# Mutating a minibinder against an IPExxxVDY family protein

The target is an IPExxxVDY family protein from Bacteroidota.

Target sequence: MTTHKLNVLDFDDESYVLIAVHCNLEDYRLAFLLNEALGIRLKRSRNDVDFKYMKASYPIFEWENEQEGINWVLVGNICKREEDGFVSSGTLFDSPFKNIKFFQLIPELEQVNFFLKIENDDQPIQTKIILEKINSIPHIAAVYEVDAGELKSRENLIFS

Starting binder sequence: MIKEEDIYKVLADPIEEGKGNLWEVFIILDDKEKDTYDVGYGVFVYAKTKEEAIEKAIKKVNQ

The two are predicted to dock like this:
């Protein structure tokens, strides 16, 4: 007698590889170089990742084939915003000035420039080979795998 | 074939300092049907100006 527990095994939507990328490359340039180095087809979504509560948006590039279970995402981690602000110093007046603020998609890894999130249902993910290929790209300062399960902000990496 | 009306952005950067030399040109396409921007082509061309580099890059990609 098979039990219902076998039919409700861990279908973990969070079963993916997460790679942190440190670089000063522009997002389109990084996406192109990744496409060439990895043989993938990242395309930028017209709509950024937008978080109302953070008042921040991040560029997102996707390569998806639902029939093959392929879903690769490149997303920016750092949103730089120039905001009009007020200095409230406890004096009798406030004055406007411009603030530069940084908002991270994943604040616990605040120095990471981009994340590459990799899902592939049909094939095991060859993470070591992927890291070696990315590290060979000029102007990559660092690239490494992240344990996404340890991130407090990991819900921010769920895209649609 | 890239149509000029489908080009969203062209990024052209000189590779060598100095005089009129190698350029890396990225051509980003507006894919209105898929509502995406396609990171279409990165090519190297020799040109004396940025404008010449862009023209050569578009021509090279269409050949």
């Amino acid at each position: 007698m098979t039990t219902h527990k076998l039919n409700v095994l861990d279908f973990d939507d969070e079963s993916y590889v997460l790679i942190a990328v440190h670089c000063n490359l522009e997002d389109y340039r990084l996406a192109f170089l990744l496409n060439e180095a990895l043989g993938i087809r990242l395309k930028r979504s017209r709509n950024d990742v937008d978080f109302k509560y953070m008042k921040a948006s991040y560029p997102i590039f996707e390569w998806e084939n639902e029939q093959e279970g392929i879903n690769w995402v490149l997303v920016g981690n750092i949103c730089k915003r120039e905001e009009d602000g007020f200095v409230s110093s406890g004096t009798l007046f406030d004055s406007p000035f411009k603030n530069i603020k940084f908002f991270q998609l994943i604040p616990e890894l605040e120095q990471v420039n981009f994340f590459l999130k990799i899902e592939n249902d049909d094939q095991p993910i060859q993470t070591k080979i992927i890291l070696e290929k990315i590290n060979s790209i000029p102007h990559i300062a660092a690239v490494y795998e992240v344990d996404a399960g340890e991130l407090k902000s990991r819900e921010n990496l769920i895209f649609s | 074939m890239i149509k000029e009306e489908d080009i969203y952005k062209v990024l052209a950067d000189p590779i060598e300092e100095g005089k009129g030399n190698l350029w890396e040109v990225f051509i980003i396409l507006d894919d209105k049907e898929k509502d995406t921007y396609d990171v279409g082509y990165g090519v190297f061309v020799y040109a004396k100006t940025k404008e010449e580099a862009i023209e050569k890059a578009i021509k090279k990609v269409n050949q």

All structures and binding effects described here are computed predictions, not experimental measurements.

1. Is Tyr37→Lys + Gly42→Val predicted to improve the starting binder, our first parent? No, it makes it worse. The binder's Tyr37, on its third strand, forms a backbone hydrogen bond with the target's Arg44 and packs against Arg44 and Arg46, while binder Gly42 grazes the target's Phe32. The variant has no reliable pose. Lysine may be repelled by those arginines, but the valine could also be responsible.

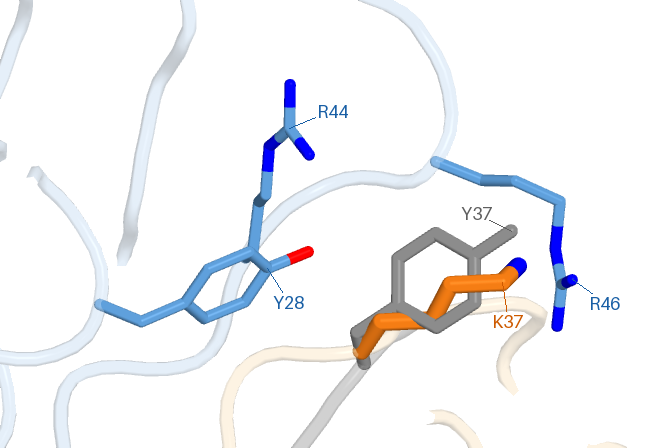
Tyr37→Lys near target Tyr28, Arg44 and Arg46, with the old side chain gray, the new one orange and target residues blue. Dashes in these pictures mark polar contacts in a single prediction; only those that persist from model to model count as bonds in the text.

2. If the parent acquires Asp30→Trp + Tyr37→Trp, which way would predicted binding move? Downward, most likely. The binder's Asp30, on the second strand, forms a salt bridge with the target's Arg46, which tryptophan cannot do. Position 37 stays aromatic but grows. The complex becomes too uncertain to read, and either mutation could be the cause.

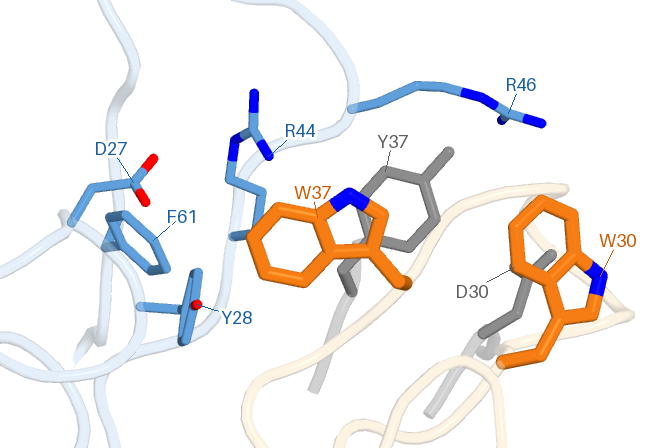
Asp30→Trp + Tyr37→Trp near target Tyr28, Arg44 and Arg46.

3. Is Asp30→Lys + Lys34→Leu expected to be affinity-enhancing, affinity-reducing or affinity-neutral? Affinity-reducing. Leucine removes a positive charge from a binder loop near the target's Lys43, but lysine at 30 replaces the acidic partner of the target's Arg46 with a like charge. That reversal plausibly outweighs any relief, though no dependable pose emerges to check.

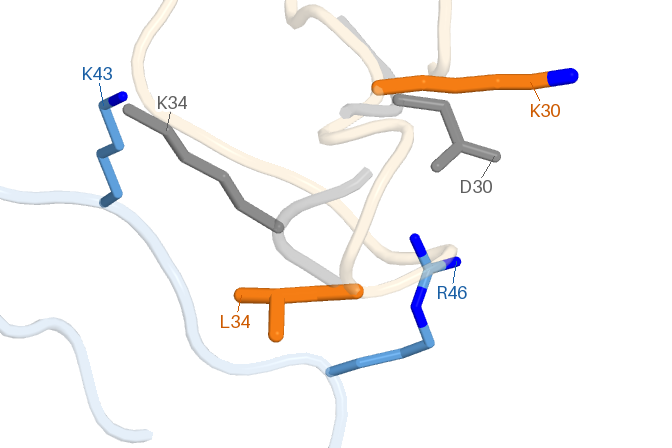
Asp30→Lys + Lys34→Leu near target Lys43 and Arg46.

4. In what direction, if any, would Asp30→Phe move modelled binding? Downward. The binder again cannot be placed with confidence, and this time position 30 is the only change. Losing the salt bridge to the target's Arg46 would explain the drop here and could account for steps 2 and 3, although every replacement is also bulkier than aspartate.

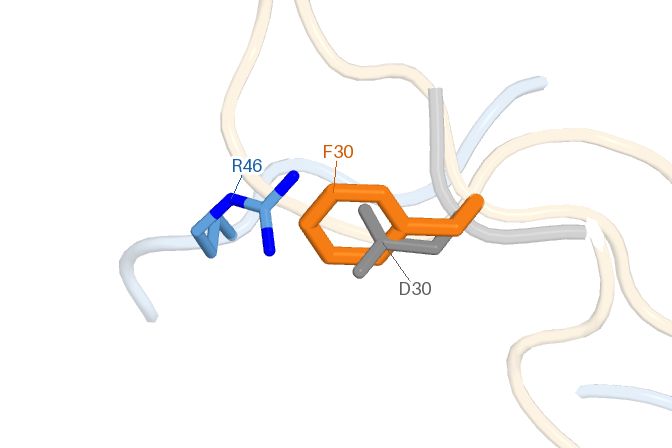
Asp30→Phe beside target Arg46.

5. Does Asp35→Ala reduce predicted affinity? No, it leaves it about as is. The binder's Asp35, on the third strand, also forms a salt bridge with the target's Arg46. Alanine gives that up but still packs against Arg46 and makes a backbone hydrogen bond to it, while binder Tyr37 gains packing on the target's Tyr28. This acid appears more dispensable than Asp30. The starting design remains the parent.

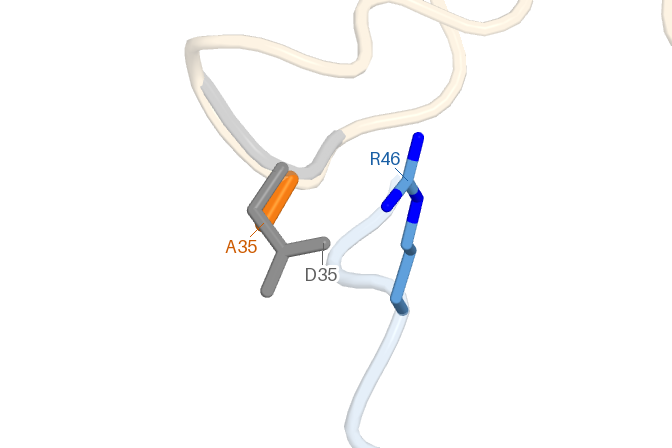
Asp35→Ala beside target Arg46.

6. Does Lys32→His + Asp38→Lys make a better binder in the prediction? No, a worse one. The binder's Lys32, in a loop, only brushes the target's Arg46, whereas Asp38, on the third strand, rests against the target's Lys43. No trustworthy pose results. Setting lysine against lysine is the likelier problem, but the mutations are not tested separately.

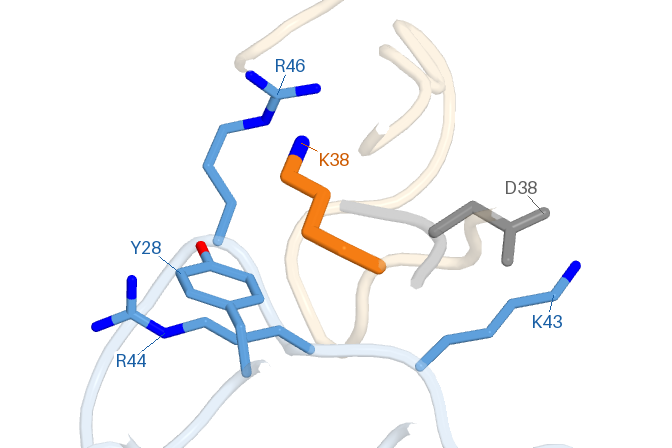
Asp38→Lys near target Lys43, Arg44 and Arg46.

7. Suppose the parent gains Val39→Pro: where would computed binding go? Upward, by a large margin. Valine, on the binder's third strand, packs against the target's Tyr28, Phe32 and Phe61. Proline keeps both phenylalanines and exchanges Tyr28 for Ala31 and Leu42. Binder Tyr8 and Tyr37 now pack on the target's Tyr28, and binder Leu11 on its Arg29. The compact, rigid ring seems to suit this hydrophobic patch and let the surrounding strands settle closer. This variant becomes the parent.

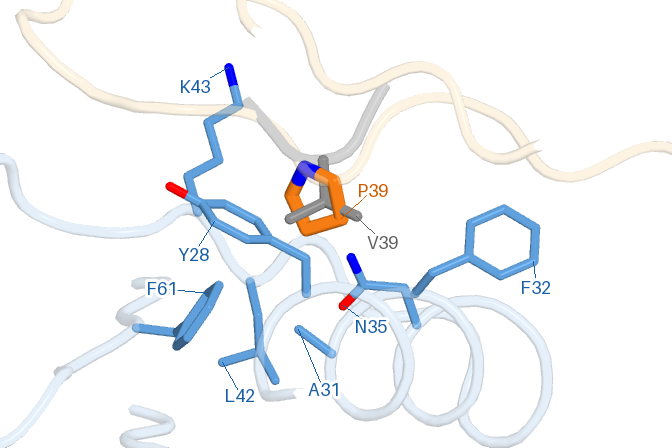
Val39→Pro among target Tyr28, Ala31, Phe32, Leu42 and Phe61.

8. Would the model class Lys34→Asn as enhancing, reducing or neutral for affinity? Enhancing. Both side chains in this binder loop only graze the target's Lys43, and binder Tyr37 loses a hydrogen bond to the target's Arg46, so the contacts do not explain the gain. Removing a positive charge near a basic surface may help. Asn34 is carried forward.

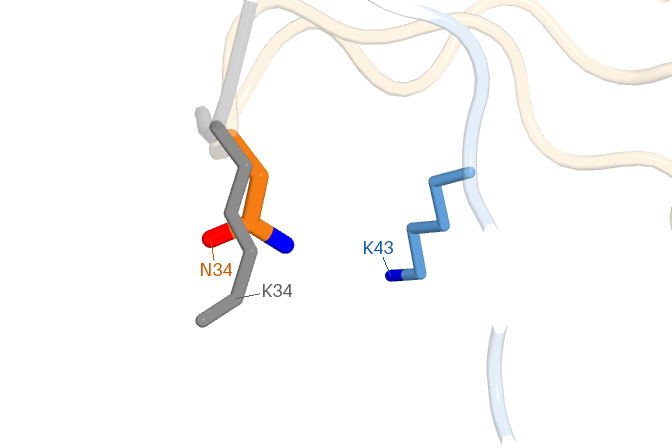
Lys34→Asn near target Lys43.

9. Which way, if any, would Leu11→Tyr + Ala12→Leu shift predicted binding? Downward. On the binder's first strand, Tyr11 keeps leucine's packing against the target's Glu26 and Arg29 and adds Tyr28, while Leu12 loses alanine's faint touch on Arg29. Binder Asp35 and Tyr37 also gain hydrogen bonds to the target's Arg46. These contacts leave the decline unexplained: touching more of the target need not improve a design.

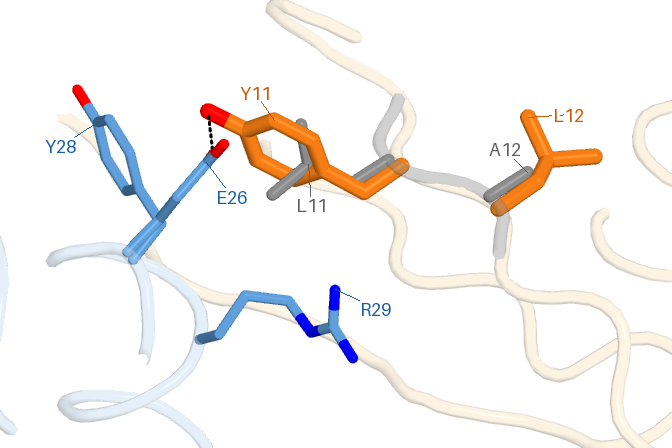
Leu11→Tyr + Ala12→Leu near target Glu26, Tyr28 and Arg29.

10. Is Thr36→Asn + Tyr37→Trp expected to reduce affinity? No, it stays about the same. Binder Asn36 keeps threonine's packing on the target's Lys43 and its backbone hydrogen bond to Arg46. Trp37 preserves tyrosine's contacts and adds the target's Ser45, while binder Asp31 and Asp35 each lose some contact with Arg46. A larger aromatic is tolerated here, which points toward position 30 as the trouble in step 2, though that parent differed. Neither mutation is kept.

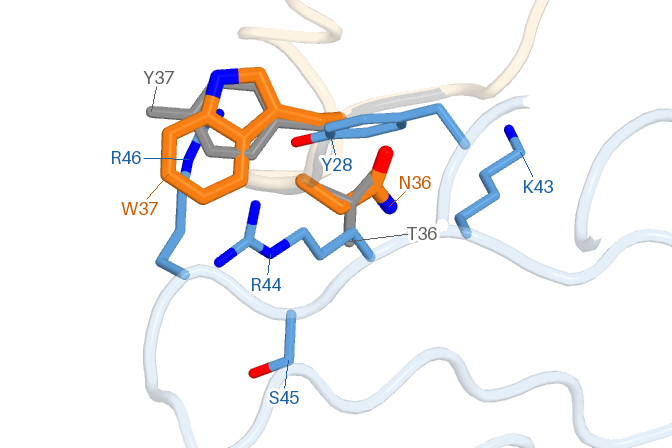
Thr36→Asn + Tyr37→Trp near target Tyr28, Lys43, Arg44, Ser45 and Arg46.

11. Does Ala12→Gln + Pro39→Met improve modelled binding? No, it is far worse. The binder's Ala12 hardly reaches the target's Arg29, whereas Pro39 nestles among the target's Ala31, Phe32, Leu42 and Phe61. The variant finds no convincing pose. Given step 7, replacing the ring with a long, flexible chain is the probable cause, though glutamine may contribute.

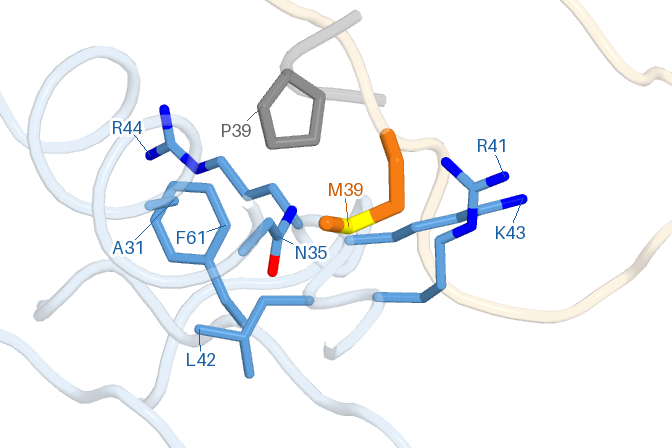
Pro39→Met near target Ala31, Leu42 and Phe61.

12. Were the parent to take on Asp30→Tyr + Tyr37→Glu, how would predicted binding move? Sharply downward. The pair removes both the salt bridge from binder Asp30 to the target's Arg46 and the binder ring that lies against the target's Tyr28, Arg44 and Arg46. The binder's placement becomes uncertain. An acid at 37 apparently cannot make up for these losses, despite the nearby arginines.

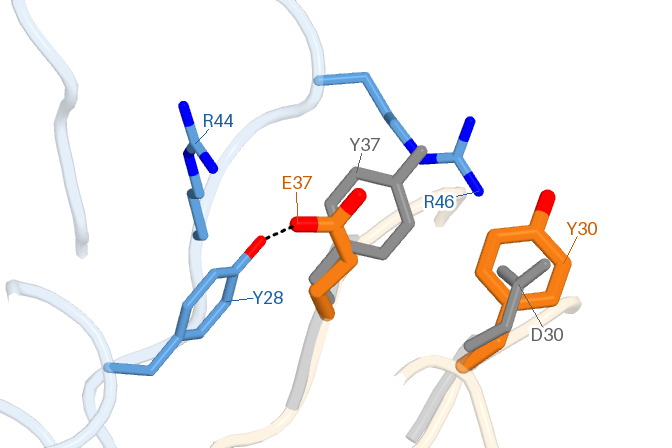
Asp30→Tyr + Tyr37→Glu near target Tyr28, Arg44 and Arg46.

13. Is the predicted effect of Ile15→Val affinity-enhancing, affinity-reducing or affinity-neutral? Essentially neutral. Neither side chain in this binder loop makes lasting contact with the target. A salt bridge appears between binder Glu24 and the target's Arg29 without evident benefit, and the parent stands.

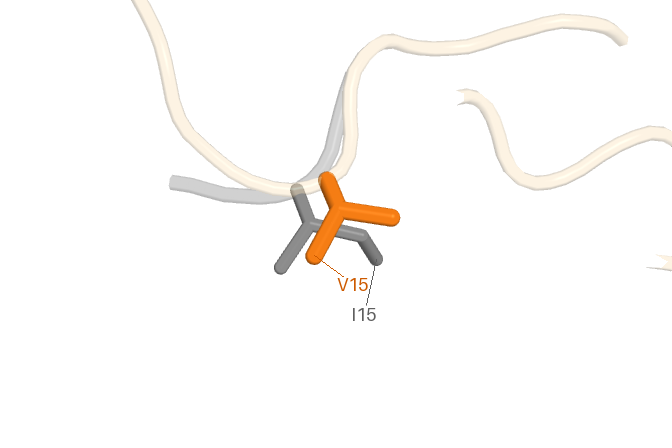
Ile15→Val, with no target residue close enough to draw.

14. In what direction, if any, would Ile28→Val + Gly40→Met move computed binding? Upward. On the binder's second strand, Val28 packs against the target's Tyr28 as isoleucine does. On the third, Met40 keeps glycine's light touch on the target's Phe32 and also brushes Arg41. Binder Lys9 gains packing on Tyr28 and binder Asp38 a salt bridge to Arg41. Meanwhile Pro39 loses the target's Leu42 and Phe61, and binder Thr36 loses its backbone hydrogen bond to Arg46. A small repositioning may underlie the gain, which cannot be assigned to either mutation alone. Both enter the parent.

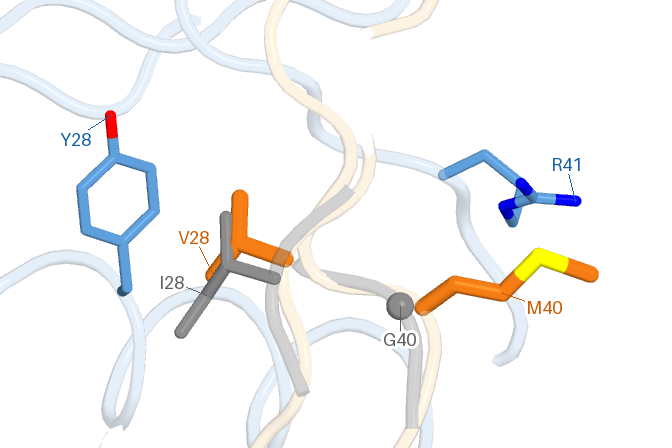
Ile28→Val + Gly40→Met near target Tyr28 and Arg41.

15. Does Ala12→Val + Asp38→Glu lower predicted affinity? Yes, it does. Binder Glu38 retains aspartate's salt bridges to the target's Arg41 and Lys43, and Val12 still just skims the target's Arg29. Binder Thr36 gains packing on the target's Arg44, while binder Asp31 loses a backbone hydrogen bond to Arg46. The contacts offer no clear explanation, though the longer acid or the bulkier residue at 12 may fit less comfortably.

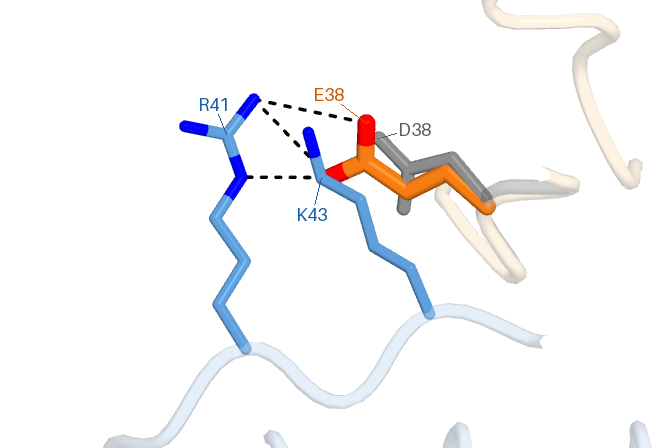
Asp38→Glu near target Arg41 and Lys43.

16. Is Gly42→Lys predicted to make a better binder? No, it is hardly different. Where the binder's glycine only grazes the target's Phe32, lysine packs against it and forms a salt bridge with the target's Glu36. Binder Pro39 loses its packing on the target's Ala31, so the changes may cancel. The mutation is not kept.

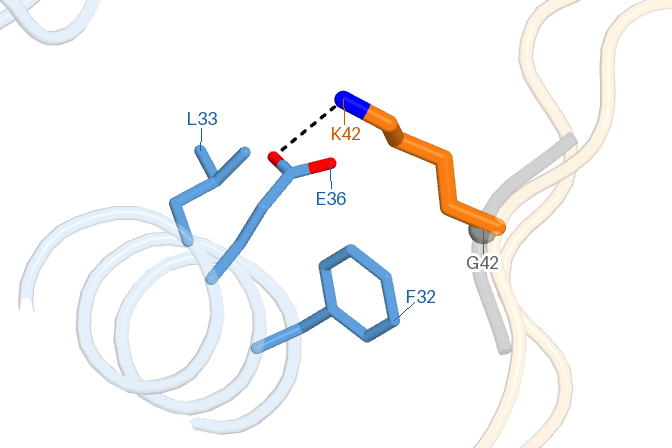
Gly42→Lys near target Phe32, Leu33 and Glu36.

17. If the parent picks up Gly20→Glu, where would modelled binding go? Probably nowhere. This binder loop position has no steady contact with the target before or after, so the added acid seems to find no partner. The parent is unchanged.

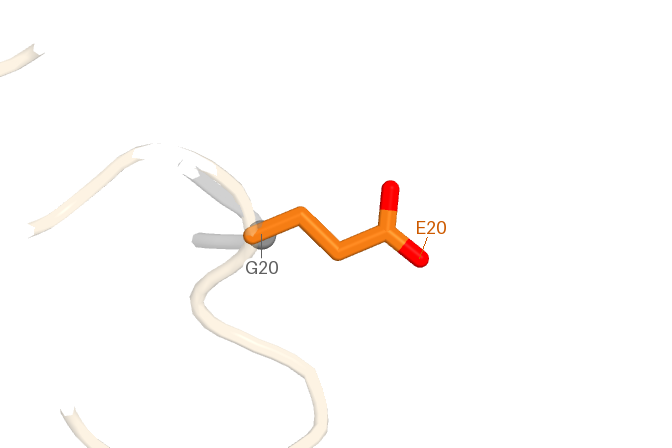
Gly20→Glu, with no target residue close enough to draw.

The best design overall comes from step 14 and carries Ile28→Val + Lys34→Asn + Val39→Pro + Gly40→Met. It is predicted to bind far better than the starting design, and its interface is modelled with confidence.

Final binder sequence: MIKEEDIYKVLADPIEEGKGNLWEVFIVLDDKENDTYDPMYGVFVYAKTKEEAIEKAIKKVNQ

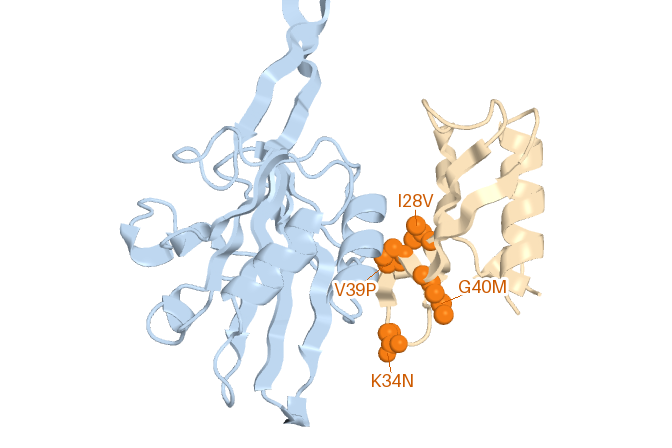
The final complex, with the target pale blue, the binder pale orange and side chains that differ from the start as orange spheres.

Against the target's helical face, the predictions favor compact hydrophobic packing, above all proline at binder position 39, which meets Ala31 and Phe32. Binder Tyr8, Lys9 and Val28 pack on the target's Tyr28. Binder Leu11 and Phe26 pack on its Arg29, with Asp13 supplying a salt bridge, although most of these supporting positions are untested.

Against the target's basic loop, the predictions favor aspartate at binder position 30 for Arg46, aspartate at 38 for Arg41 and Lys43, and neutral asparagine over lysine at 34. An aromatic appears to suit position 37, whose backbone pairs with the target's Arg44. Binder positions 15, 20, 35 and 42 tolerate the changes tried.

The predictions argue against replacing Asp30 or Pro39, and against adding positive charge opposite the basic loop. Enlarging the binder's Ala12 also calls for caution, since every such variant fares worse, though always alongside another mutation.